Student: The target is sporulation protein YqfC, from the Terrabacteria group, and the binder is a nanobody. Where do they meet?

Target sequence: MKKVKGFFSKVNEVKDEMFLNVEKITILNRKQVFIQNYDEVEEIKEEYIKLRNIVVTGKLLRIKTIIKYFLEIVGDIEDIKLLGDKNE

Starting binder: QVQLQESGGGLVQPGGSLRLSCAASGRTISGYAASWFRQAPGKEREFVAVAPAETGLTFYADSVQGRFTVSRDDAKNTVYLQMNSLKPEDTAVYYCAIGRVLPDGELLEYWGQGTQVTVSA

Predicted starting complex, target first:
């Protein structure tokens, strides 16, 4: 079986070998952000929570859940900035 | 103190199903995210599924999406993992965990001892 080099999976099977552990962000009602496969939490403040490639900005922010590969941030969410460090 | 006990593991053929249960004692799981992890021999423990507190939402690792369903019954203080369409790659010890971060930043995290799931012809 040949594997296609690059971003595409084989047509006959949905295998995302290059896209496993894809970062996923879910936002609810400006009050909660769930982040799957986050890299590292760098800073935690009530006004922003900074990950390596994402900054969540708002008011009264806190982490409600932190598990390896799953993060939940709650508070008044105002902005989510995607930082452009993607060399992997 | 807080204890989590997994059950329902066993040997199953590829394509089969198993349902894992995790009974908590010493503390209600209400207010905690309820999750499953697994560890295959020679590999690091990996995330499988989570049901965050109070939202009714569930989240899954890409490798199990569509085949596994996490659920929780806070009244019975129990977390479940329904595993369908099992593959040999799902063979691992499965761990239940609950966790929350308190408003002051303190992490509360508790783990079970694990239950073996083996998928083999």
């Amino acid at each position: 079986m040949k594997k296609v080099k690059g971003f595409f999976s084989k047509v006959n099977e949905v295998k995302d070998e290059m896209f496993l552990n894809v970062e996923k962000i879910t936002i609810l009602n400006r009050k909660q952000v769930f982040i799957q496969n986050y890299d590292e939490v760098e800073e935690i403040k009530e006004e922003y929570i900074k990950l390596r490639n994402i900054v969540v900005t708002g008011k009264l922010l806190r982490i409600k859940t932190i598990i390896k590969y799953f993060l939940e941030i709650v508070g008044d969410i105002e902005d989510i900035k995607l930082l452009g460090d993607k060399n992997e | 103190q807080v204890q989590l006990q997994e059950s329902g593991g066993g040997l199953v053929q590829p394509g089969g199903s198993l349902r894992l249960s995790c009974a908590a004692s010493g503390r209600t799981i209400s207010g905690y995210a309820a999750s499953w992890f697994r560890q295959a021999p020679g590999k690091e423990r990996e995330f499988v599924a989570v049901a965050p507190a109070e939202t009714g939402l569930t989240f899954y690792a890409d490798s199990v999406q569509g085949r596994f369903t996490v659920s929780r019954d806070d009244a019975k203080n129990t977390v479940y993992l329904q595993m369908n369409s099992l593959k040999p790659e799902d063979t691992a010890v499965y761990y239940c965990a609950i966790g929350r971060v308190l408003p002051d930043g303190e992490l509360l995290e508790y783990w079970g001892q694990g239950t073996q799931v083996t998928v083999s012809a």

Tutor: Mainly along the target's strands, where F34, I67 and F70 offer hydrophobic surface and K24 and K64 carry charge. Numbering is sequential along each chain. Every structure and outcome here is a computed prediction, not a laboratory measurement.

Student: Call the best design so far the parent. Does editing it with E54D and G99N reduce binding?

Tutor: No, predicted binding increases, and this mutant becomes the parent. In CDR2, D54 keeps the salt bridge to target K64. In CDR3, where glycine has no stable contact, N99 hydrogen-bonds to the target's I66 backbone and rests against I67, the likelier source of the gain.

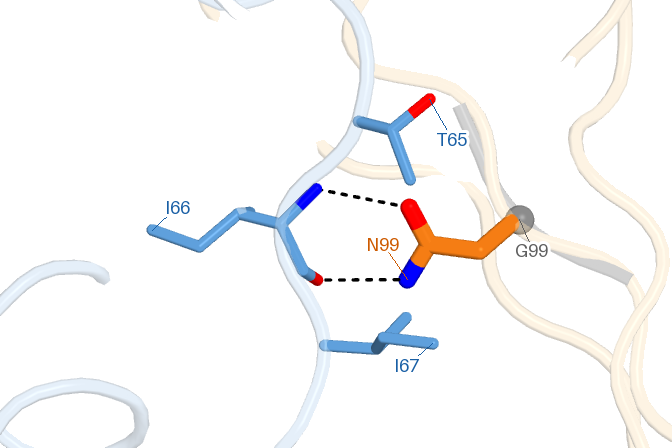
G99N near target T65, I66 and I67, with the old binder overlaid on the new pose, the old residue gray, the new orange and the target blue. The close-ups each come from a single predicted structure, whose polar contacts are dashed; only those that persist from model to model count as bonds in the text.

Student: Is the P52L, T55S mutant a better binder than the parent?

Tutor: No, it is predicted to be far poorer. In CDR2, L52 covers target F34 and F70 as proline does, while S55 loses threonine's faint contacts. Binder V101 loses its backbone hydrogen bond with target K64, perhaps because replacing the rigid proline shifts the fit.

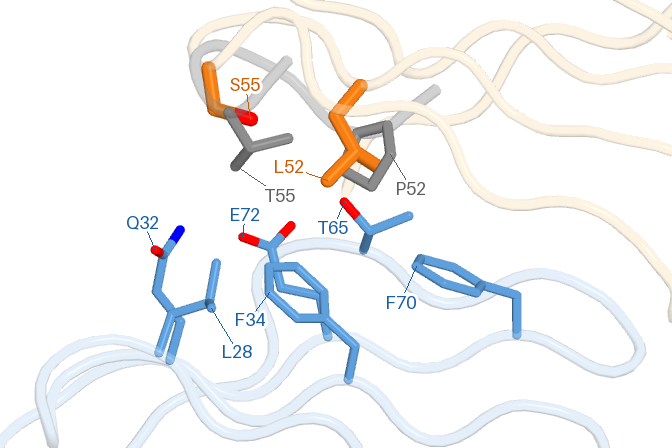
P52L and T55S near target Q32, F34, F70 and E72.

Student: Is the T55N, N99R mutant tighter or looser?

Tutor: Much looser, as modelled. N55 has no lasting contact, and R99 still meets target I67 but loses the bond to the I66 backbone. Binder F37 and V101 also lose some packing, suggesting that arginine fits poorly here.

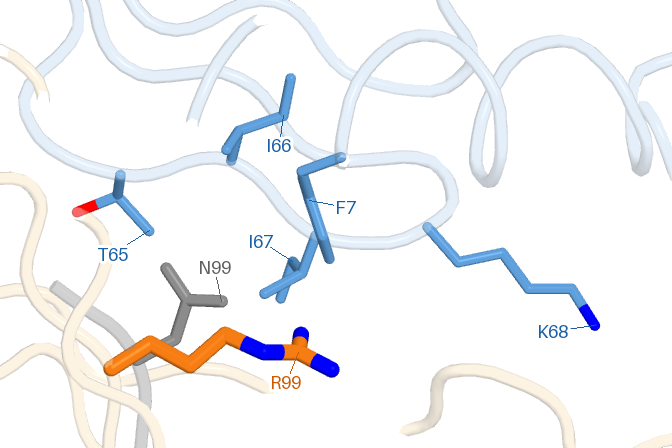
N99R beside target T65, I66, I67 and K68.

Student: What would you expect P52E with T55E to do to binding?

Tutor: Probably weaken it greatly. E55, like threonine, only grazes the target. E52 gains a salt bridge to target K64, but leaves F70 and sits near the target's negative E72. Repulsion and lost hydrophobic contact may outweigh the bridge.

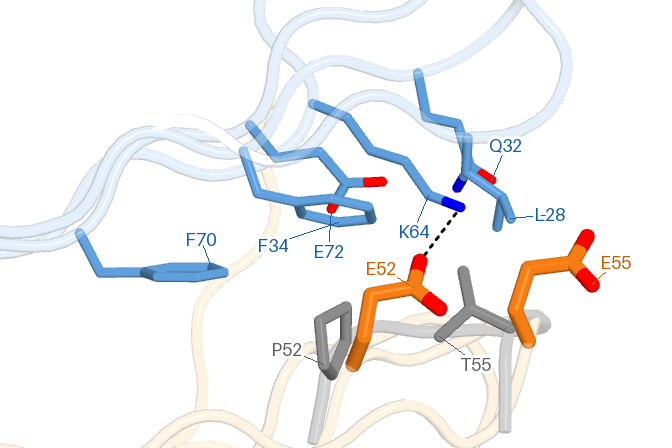
P52E and T55E among target F34, K64, F70 and E72.

Student: Does G31D with L107I enhance binding?

Tutor: Yes, predicted binding improves, and this mutant becomes the parent. Position 31 in CDR1 has no stable contact either way. In CDR3, I107 settles against target I66, which leucine only brushes, so its branching may fit better. Binder N99 and V101 also gain packing on target T65 and I66, respectively.

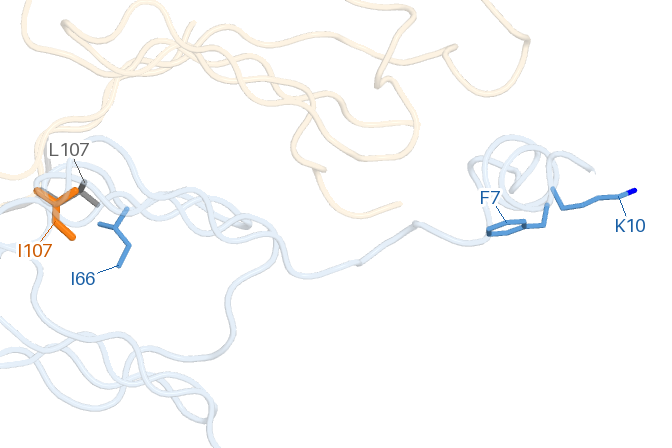
L107I near target F7, K10 and I66.

Student: Does P103L with E106R reduce binding?

Tutor: No, predicted binding holds, and the parent stays. In CDR3, L103 lies against target R62, which proline hardly reaches, but binder V101 loses its backbone hydrogen bond to that arginine. These may cancel. Position 106 stays out of steady contact.

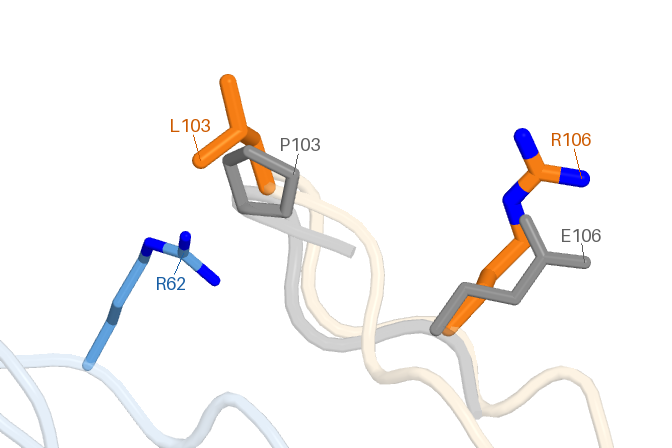
P103L and E106R with target R62, the old binder overlaid on the new pose.

Student: Is the L57A, R100D version a better binder?

Tutor: No, it is expected to be poorer. In CDR3, D100 turns arginine's glancing contact with target K64 into a salt bridge, and binder D31's backbone also bonds to that lysine. But A57 in CDR2 gives up leucine's packing on target F34, which plausibly costs more.

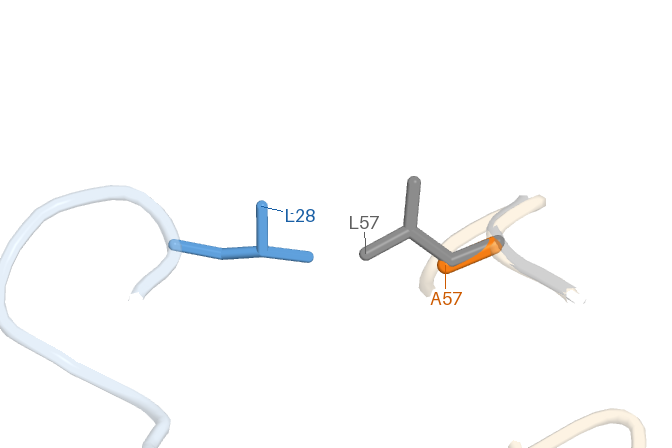
L57A near target L28, the old binder overlaid on the new pose.

Student: Is R100D paired with L108D tighter or looser than the parent?

Tutor: Neither, as predicted affinity is about the same, so the parent stays. Both new bonds to target K64 reappear, and position 108 in CDR3 remains unengaged. The bridge seems to add little, which points to L57A in the previous loss.

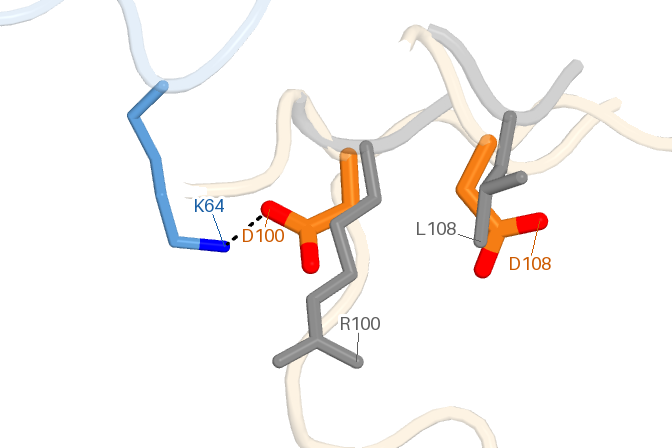
R100D and L108D with target K64.

Student: What should L57P with P103I do?

Tutor: Probably weaken binding, by the prediction. P57 trades target F34 for L28, and I103 packs against target R62 while binder V101 loses its bond there. Binder V50 also leaves target I67, and binder D54 nears the like-charged target E72. Losing F34 may again matter.

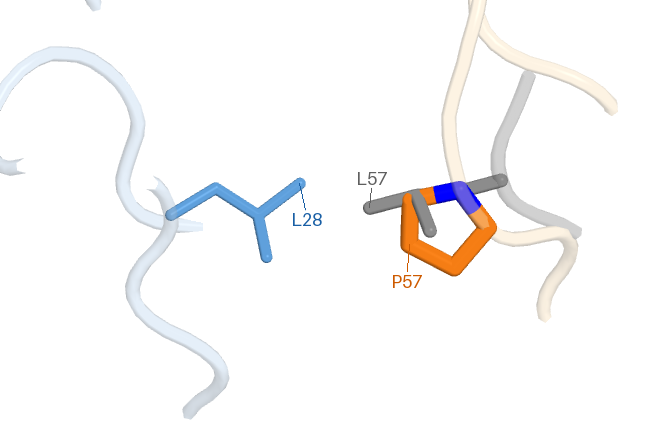
L57P near target L28, the old binder overlaid on the new pose.

Student: Does D54Q with V101Q enhance binding?

Tutor: No, computed binding falls sharply. Position 54 only skims target K64 in both parent and mutant. V101 lies along target I63 through I66, its backbone bonded to R62 and K64, whereas Q101 keeps only the I63 packing. A long polar side chain seems ill-suited to this strand.

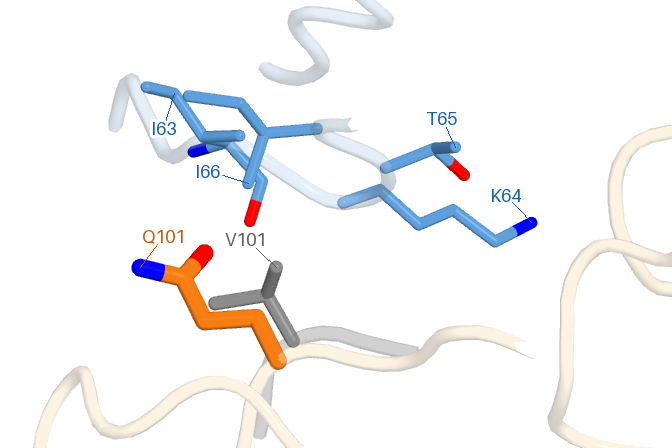
V101Q along target I63 through I66.

Student: Does F59R with N99E reduce binding?

Tutor: Yes, drastically in the prediction, with no reliable pose to inspect. In the parent, F59 in CDR2 covers target T26, F34, Q36 and F70, and binder N99 bonds to the target backbone. Charge could plausibly disrupt either spot.

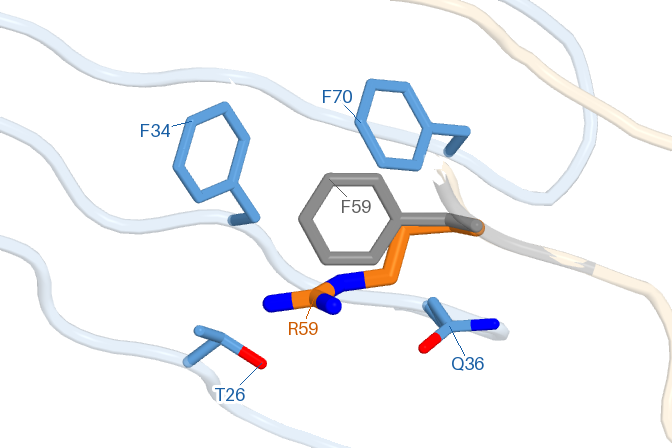
F59R overlaid on the parent's pose, with target T26, F34, Q36 and F70.

Student: Is the P103L, L108D mutant a better binder?

Tutor: No, they are predicted to be on par, so the parent stays. L103 again makes fuller contact with target R62 than proline, without evident benefit, and D108, like leucine, finds no steady partner.

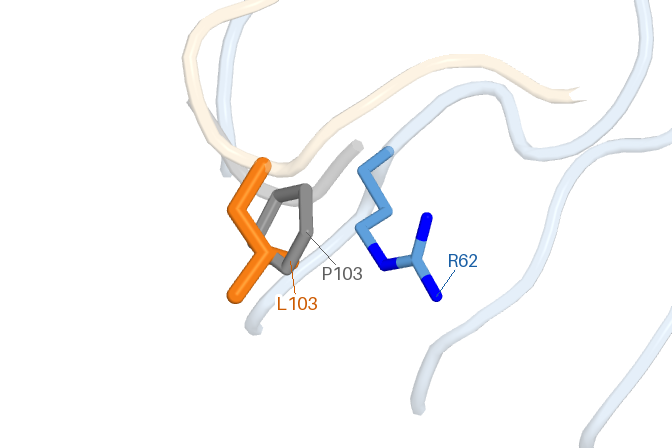
P103L beside target R62.

Student: Is the F59I, R100E mutant tighter or looser?

Tutor: Far looser, as computed, and its placement is too uncertain to read contacts. Isoleucine may not replace the ring's broad contact with target F34 and F70. An acid at 100 appears tolerated in R100D, so F59I is the stronger suspect.

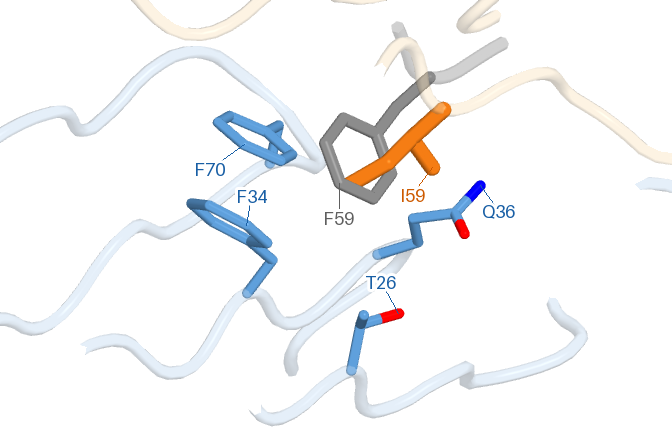
F59I with target T26, F34, Q36 and F70.

Student: What would you expect from V50D with A53N?

Tutor: Much weaker predicted binding, with no trustworthy pose. In the parent's CDR2, V50 sits against target I67 and F70, while A53 just grazes target K64. Burying aspartate against those hydrophobic residues is probably costly, though A53N may contribute.

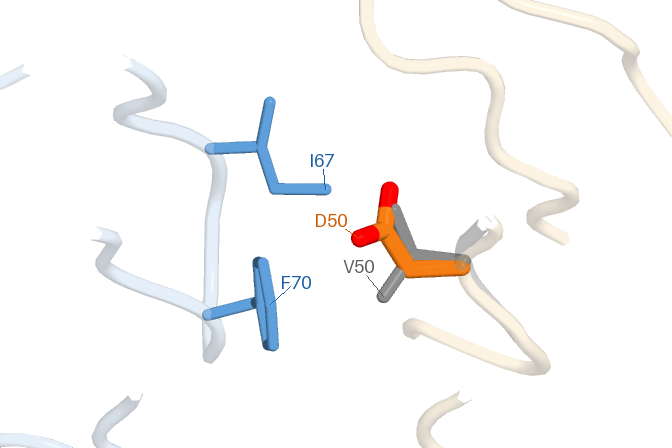
V50D overlaid on the parent's pose, with target I67 and F70.

Student: Does V101S with I107M enhance binding?

Tutor: No, modelled binding drops steeply. M107 keeps the contact with target I66. S101 hydrogen-bonds to the target backbone but packs only against K64, and binder N99 loses its bond to target I66. The new polar bonds apparently cannot replace valine's packing.

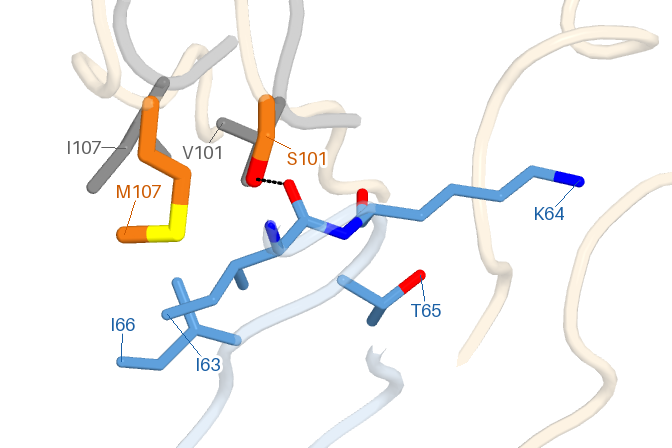
V101S and I107M along target I63 through I66.

Student: Does V50A with F59Y reduce binding?

Tutor: Yes, the predicted loss is large, and no dependable pose shows why. Both parent residues touch target F70. Alanine might leave a gap, or tyrosine's hydroxyl might not fit, but this mutant cannot separate the two.

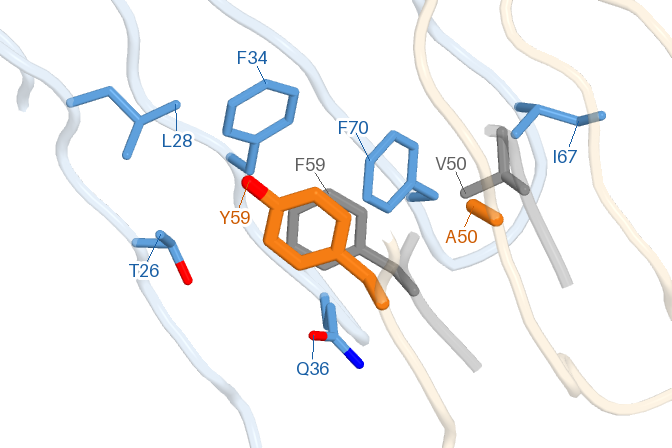
V50A and F59Y with target F34, Q36, I67 and F70.

Student: Is the D54A, I107F version a better binder?

Tutor: No, it is predicted to be poorer. A54 loses a marginal contact with target K64. F107 still meets target I66, but binder N99 and V101 lose their hydrogen bonds to target I66 and R62, respectively. The bulky ring may displace CDR3.

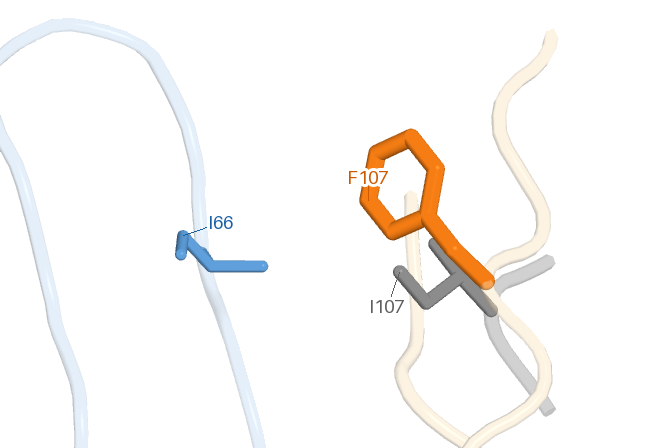
I107F beside target I66.

Student: Is the L57Y, V101T mutant tighter or looser?

Tutor: Much looser, in the prediction. Y57 shifts from target F34 to L28. T101 hydrogen-bonds to the target's K64 backbone but, despite its valine-like shape, loses packing on T65 and I66. Either edit could be responsible.

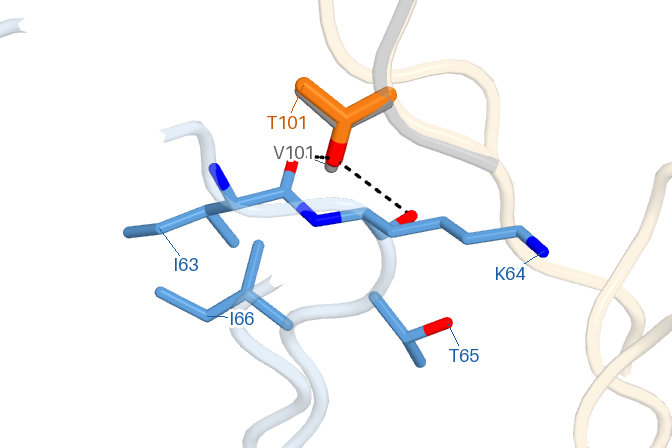
V101T along target I63 through I66.

Student: Which design is best overall?

Tutor: The one carrying G31D, E54D, G99N and L107I. It is predicted to bind far better than the start, with moderate confidence in its interface.

Final sequence: QVQLQESGGGLVQPGGSLRLSCAASGRTISDYAASWFRQAPGKEREFVAVAPADTGLTFYADSVQGRFTVSRDDAKNTVYLQMNSLKPEDTAVYYCAINRVLPDGEILEYWGQGTQVTVSA

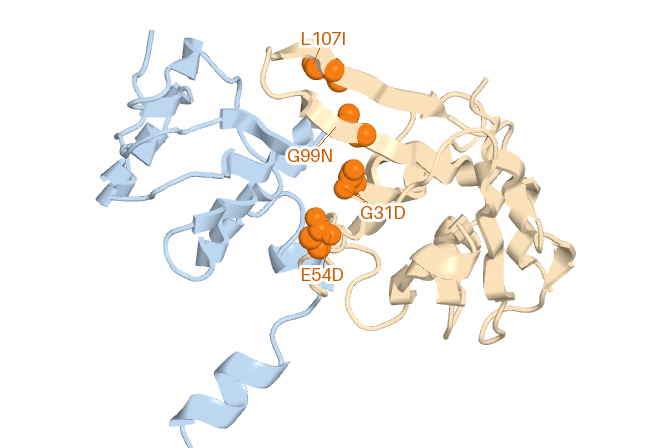
The final complex, with the target pale blue, the binder pale orange and the G31D, E54D, G99N and L107I side chains as orange spheres.

Student: What does this target want from a binder?

Tutor: The predictions favor hydrophobic cover for target F34, I67 and F70, supplied by binder V50, P52, L57 and F59, with framework F37 and F47. Along target I63 through I67, they favor valine at binder position 101, a small amide that reaches the backbone at 99, and isoleucine at 107. Framework E44 and D62 add salt bridges to target K68 and K24.

Because the edits come in pairs, single positions are judged by inference. Still, the predictions disfavor charge at binder positions 50, 52, 59 and 99, polar side chains at 101, an aromatic ring at 107, and replacements at 57 that abandon target F34. Extra contacts from binder positions 100 and 103 bring no evident gain, so preserving the hydrophobic packing and backbone hydrogen bonds comes first.